Student: How can a binder cover the exposed hydrophobic side chains of a helical surface while accommodating the charged and polar groups among them? That is the problem posed by this Ataxin-10 domain-containing protein from Oomycota.

The target sequence: MVGTVHTTTRVETQEGEQVATLVVVPPSVKEAMAMIESDSPLVAAEGFSKLSHATFNNLRGVMFNMNPCLYTATALAKEAAGTVGAIQAIVNAMARNIENGTVQEDGCHALRNVSFHCEQNLALVRDQGGIVAVLRAMEKHPENEALQAEGCWALLVFCSNQDANIEVAKPFLHVVERTFAAYPSNSEIKSKCMFLKVLLA

The starting design, an 85-residue minibinder: SIEEFEERLEKLLKQLDKEEVLKKLEKKEEEDFEEALKKQIKEQENEAIEFLEALEKEESVSKSQKREMARKFWYRLGKLEHLVH

A model of the two together, with the target as the first chain:
Amino acid sequence: MVGTVHTTTRVETQEGEQVATLVVVPPSVKEAMAMIESDSPLVAAEGFSKLSHATFNNLRGVMFNMNPCLYTATALAKEAAGTVGAIQAIVNAMARNIENGTVQEDGCHALRNVSFHCEQNLALVRDQGGIVAVLRAMEKHPENEALQAEGCWALLVFCSNQDANIEVAKPFLHVVERTFAAYPSNSEIKSKCMFLKVLLA
Amino acid sequence: SIEEFEERLEKLLKQLDKEEVLKKLEKKEEEDFEEALKKQIKEQENEAIEFLEALEKEESVSKSQKREMARKFWYRLGKLEHLVH
């Protein structure tokens, strides 16, 4: 049975060697990483989808007061993904494939899921260009309504409780305002854009 | 006034209490439960639009106060939305 994969990460600082960190990496996260790093837009998007699934707490888990071990496993999957470079990989794949709307939609979804309720990854989204990647995707595909909705949702997850992330997003308020104006009858987009306009004001 | 908006927000936050929403929906059949939650989320999106439109026009509430109210509202609504996606 394929179980948990252990990966040692070494971080070097100006003061010298950093303590090696043991990271428990679920097989699903490891597989998703390999796919995200593919040159194929289709494989990269499939990798995004796999990562989104691996980092999702479903409705049944909440409804039935899920086994704490399963909830902890999802939280550890998010932390492992961030530690092994998933956020940078997603951003790079989105940039390589800026013309591909599906890659952008799935990338926004993956960034949202991997960072939701994960303080480590909310900082990585800020520091590794995830906020800008979502905004650039929205700018590139103004006619893609699904992408606008996914992008707004991702931005709210990134920014709602992170002042530093708000500061990164503020210069791009015009992108949010354009999306708000473009989809007046879509209540999801309208509400999310209104939250963002208040947060980024 | 800020007090009026704080009262409106507190009422909206009570409607969005995750434990209370899930308790109300717990008694439904599994299939109906997800649809009822999606309907609740849609209703709260409309409440958010109304609240935020009014808040945007309110000059007696500072930008930082508006941000904090939006943050509290989204925190509750966003947790429910994440359950269905």

Tutor: The interfaces here are generated by a model, and the effects on binding are predicted from them, not measured. Each mutant is compared with the parent, the best design so far.

Student: What happens with binder Lys66 to Met plus Tyr75 to Arg?

Tutor: Predicted affinity is much lower. Met66 rests against target Val198, which the lysine only grazes, and Arg75 trades a faint contact with target His117 for a hydrogen bond to Asn161. These apparent gains don't explain the drop, and neither change can be blamed alone.

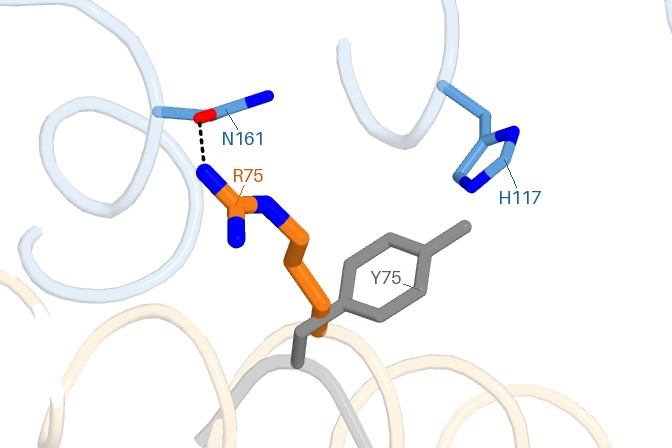
Tyr75 to Arg near target His117 and Asn161, with the old side chain gray, the new one orange and target residues blue. Only one of the repeated predictions is pictured each time, with dashes for its possible hydrogen bonds; the discussion ignores those that don't recur across predictions.

Student: And Lys63 to Gln, in the binder's fourth helix?

Tutor: Predicted affinity is about the same. Glutamine keeps the contact with target Ala201 and adds a hydrogen bond to the backbone of Val198, so the positive charge seems dispensable.

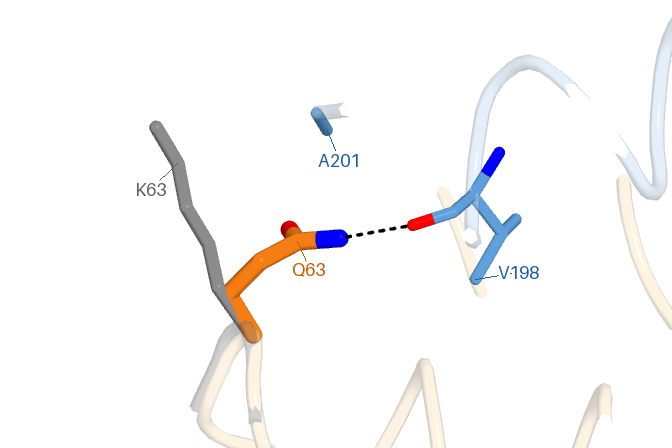
Lys63 to Gln beside target Val198 and Ala201.

Student: What about Gly78 to Leu, further along that helix?

Tutor: That gives much lower predicted affinity. Glycine just brushes target Phe116, while leucine presses against Phe116 and Val157. However, binder Arg67 loses its backbone hydrogen bonds to target Leu199 and Ala201. The added bulk may shift the helix.

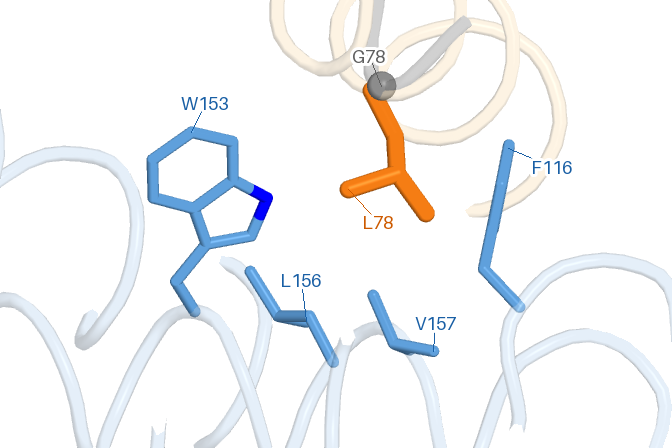
Gly78 to Leu among target Phe116, Trp153, Leu156 and Val157.

Student: Ala70 to Pro together with Phe73 to Met?

Tutor: Predicted affinity is far lower. Pro70 adds target Phe195 to alanine's contact with Val198, and Met73 still meets Phe195. Proline lacks the backbone NH a helix uses, and methionine removes an aromatic ring, so either could be responsible.

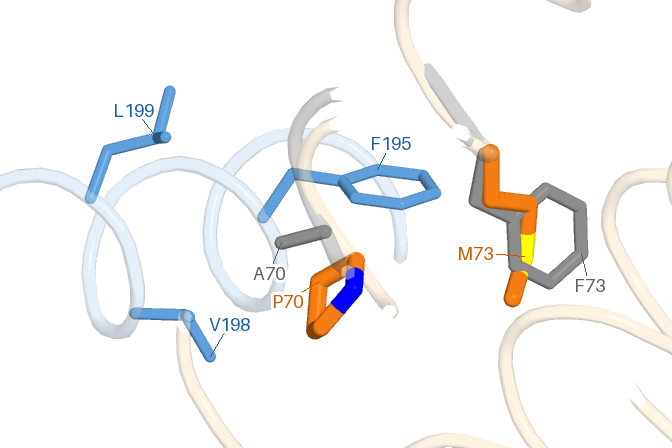
Ala70 to Pro and Phe73 to Met by target Phe195, Val198 and Leu199.

Student: How do Glu45 to His and Ala70 to Ser fare?

Tutor: The pair leaves predicted affinity essentially unchanged. In the third helix, His45 hydrogen bonds to target Ser191, where glutamate bonds to Ser187. Ser70 keeps Val198 and reaches Phe195, suggesting that a small polar side chain fits there.

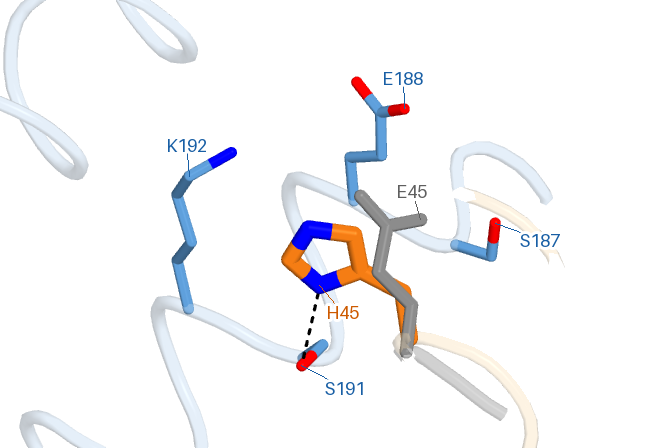
Glu45 to His near target Ser187, Glu188, Ser191 and Lys192.

Student: And His82 to Asn, near the binder's C-terminus?

Tutor: Predicted affinity holds steady. Asparagine retains the contact with target Phe116 and adds a hydrogen bond to Arg112, which may only repay the cost of shedding water.

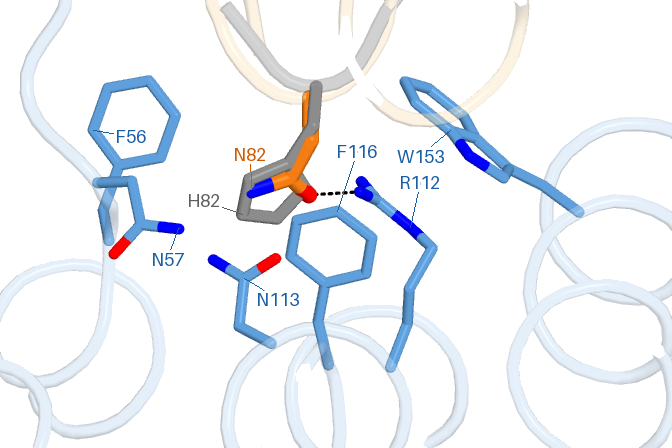
His82 to Asn near target Arg112, Phe116 and Trp153.

Student: What do Ala48 to Tyr and Arg71 to Asn do?

Tutor: They make predicted affinity lower. Ala48 sits against target Phe195, whereas tyrosine only skims Ser191. Arg71 forms a salt bridge with target Asp163 and a hydrogen bond to the Ser160 backbone, while the shorter, neutral asparagine bonds to the Asn161 backbone instead. Either loss could matter.

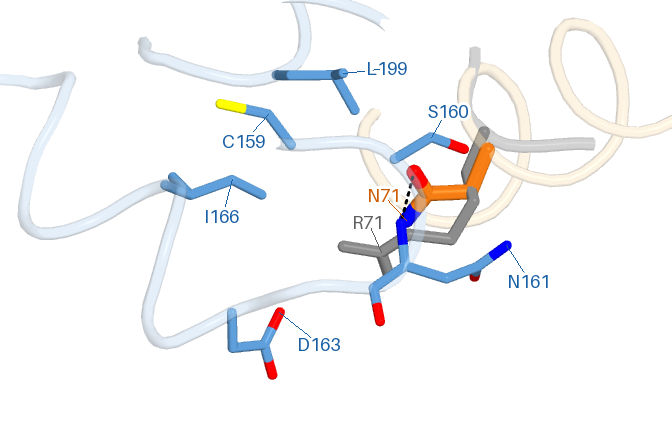
Arg71 to Asn near target Ser160, Asn161 and Asp163.

Student: And Leu52 to Val with Arg71 to Glu?

Tutor: Here predicted affinity is much lower. Val52 keeps leucine's partners, target Met194 and Phe195. Glu71 bonds to the Asn161 backbone but cannot pair with the acidic Asp163, which binder Arg67 takes over. Both mutants at 71 suggest that arginine suits this spot, though neither isolates it.

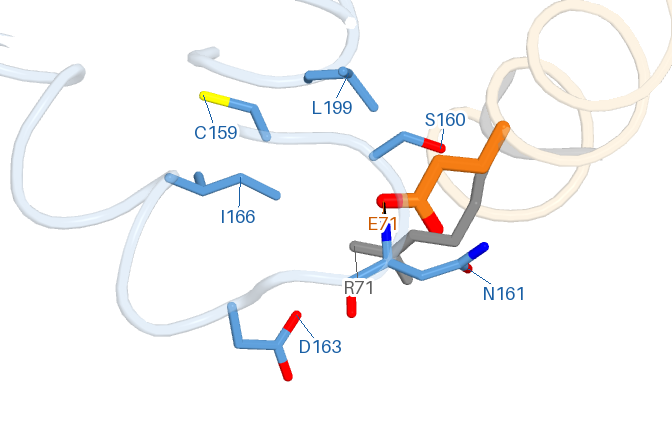
Arg71 to Glu near target Ser160, Asn161, Asp163 and Leu199.

Student: What about Glu56 to Ala with Trp74 to Tyr?

Tutor: Predicted affinity is higher, and this mutant becomes the parent, carrying both changes. Trp74 lies against target Trp153, Leu156, Ser160, Lys192 and Phe195. The smaller tyrosine keeps Leu156 and Phe195 and hydrogen bonds to Trp153, plausibly a better match for a hydrophobic patch with a polar ring NH. Binder position 56 stays marginal, grazing target Lys197 before and Val198 after, but its share of the gain is unknown.

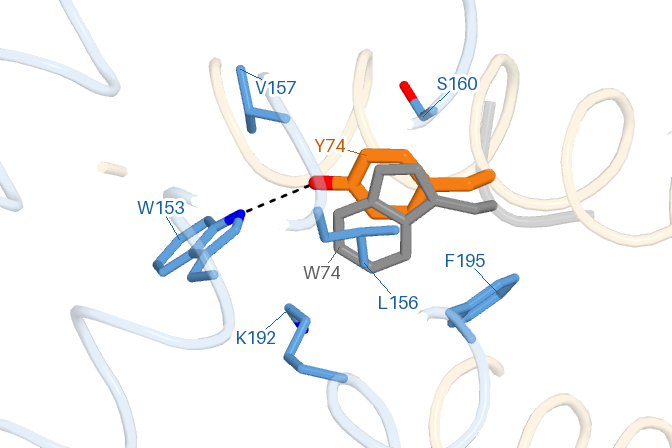
Trp74 to Tyr among target Trp153, Leu156, Ser160, Lys192 and Phe195.

Student: On that parent, Ala70 to Arg?

Tutor: Predicted affinity is far lower. Alanine nestles against target Val198 and Leu199, but the mutant's placement is too uncertain to describe its contacts. A long, charged side chain probably cannot fit where alanine and serine do.

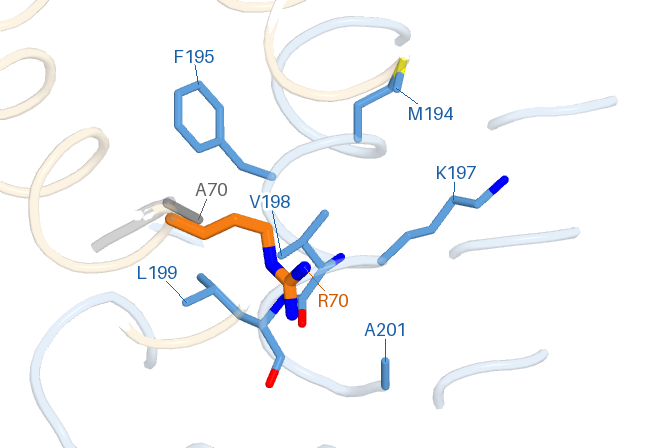
Ala70 to Arg, overlaid on the parent's pose, near target Phe195, Val198 and Leu199.

Student: And Glu34 to Asp, in the third helix?

Tutor: There is no clear shift in predicted affinity. A contact with target Leu59 gives way to a salt bridge with Arg60, apparently an even trade.

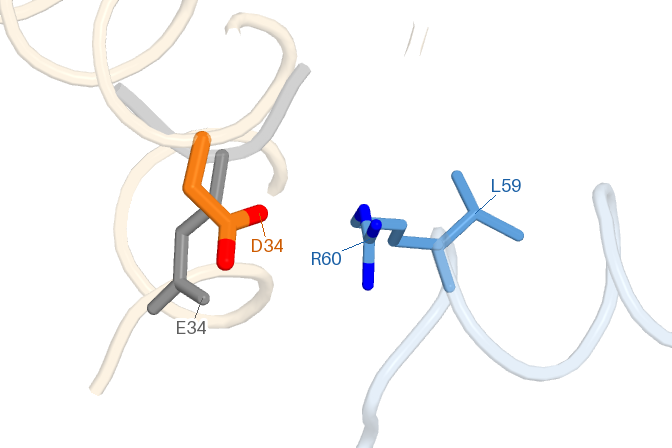
Glu34 to Asp beside target Leu59 and Arg60.

Student: What does Glu45 to Gln do?

Tutor: Predicted affinity stays level. In this parent, glutamate bonds to target Ser187 and pairs with Lys192. Glutamine bonds to Glu188 instead and still touches Ser191. As with histidine, the negative charge appears optional.

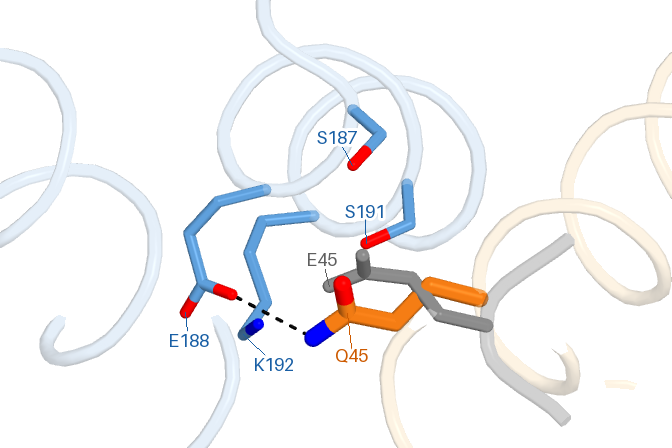
Glu45 to Gln near target Ser187, Glu188, Ser191 and Lys192.

Student: And binder Lys63 to Leu?

Tutor: It makes little difference to predicted affinity. Leucine firms up a slight contact with target Ala201, and binder Glu30 regains a salt bridge with target Arg60 that the parent lacks. Position 63 seems to accept charged, polar or hydrophobic side chains.

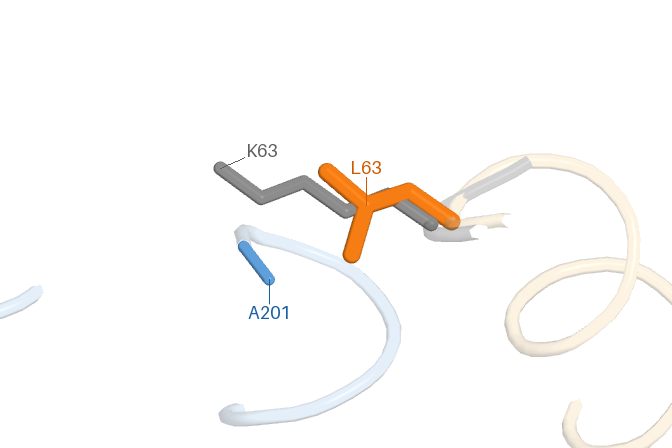
Lys63 to Leu beside target Ala201.

Student: What about Lys79 to Ile, in the fourth helix?

Tutor: Predicted affinity is comparable to the parent's. Both side chains lean on target His117, so lysine's hydrocarbon stem may serve as well as isoleucine.

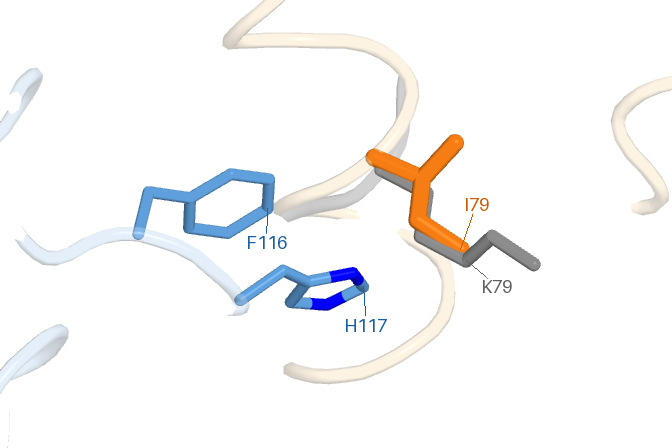
Lys79 to Ile near target Phe116 and His117.

Student: And Phe33 to Gln, in the third helix?

Tutor: This mutant has higher predicted affinity and becomes the parent. Phenylalanine touches target Met63 and Phe64, while glutamine keeps only Met63. Binder Leu25 now reaches target Leu59, and Glu30 pairs with Arg60. Removing the ring may let its neighbors settle closer, although the same salt bridge brings no gain in the Leu63 mutant.

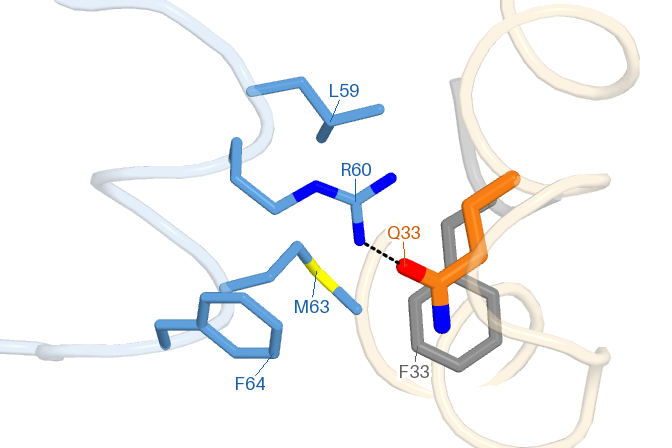
Phe33 to Gln near target Leu59, Arg60, Met63 and Phe64.

Student: Which design is best overall?

Tutor: The one combining Phe33 to Gln, Glu56 to Ala and Trp74 to Tyr. Its predicted affinity is much higher than the starting design's, and its interface is modelled with confidence.

Its sequence: SIEEFEERLEKLLKQLDKEEVLKKLEKKEEEDQEEALKKQIKEQENEAIEFLEALAKEESVSKSQKREMARKFYYRLGKLEHLVH

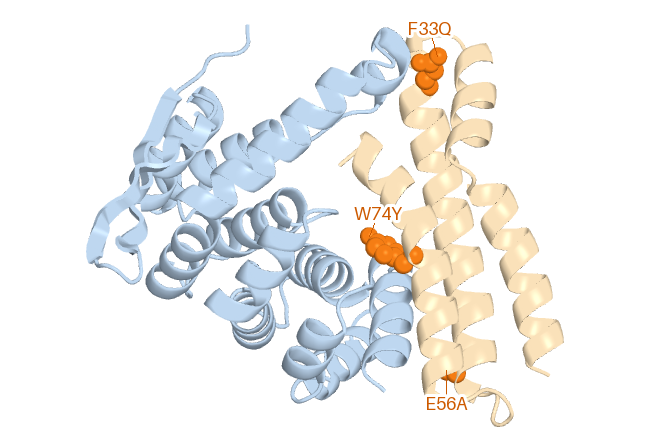
The final complex, with the target pale blue, the binder pale orange and side chains that differ from the start as orange spheres.

Student: So what does this target want from a binder?

Tutor: The predictions favor hydrophobic cover for target Phe195, supplied by binder Ala48, Leu52, Phe73, Tyr74 and Leu77, with the tyrosine also hydrogen bonding to target Trp153. They favor small side chains at binder 70 and 78, and probably arginine at 71, facing target Asp163. Around target Leu59 and Met63, they favor binder Leu25 making contact and glutamine over phenylalanine at 33.

Binder positions 34, 45, 63, 79 and 82 tolerate the alternatives tried, and new hydrogen bonds or salt bridges there bring no clear predicted gain. Avoid bulk at 70 and 78 and, more tentatively, proline within the fourth helix or an acid at 71.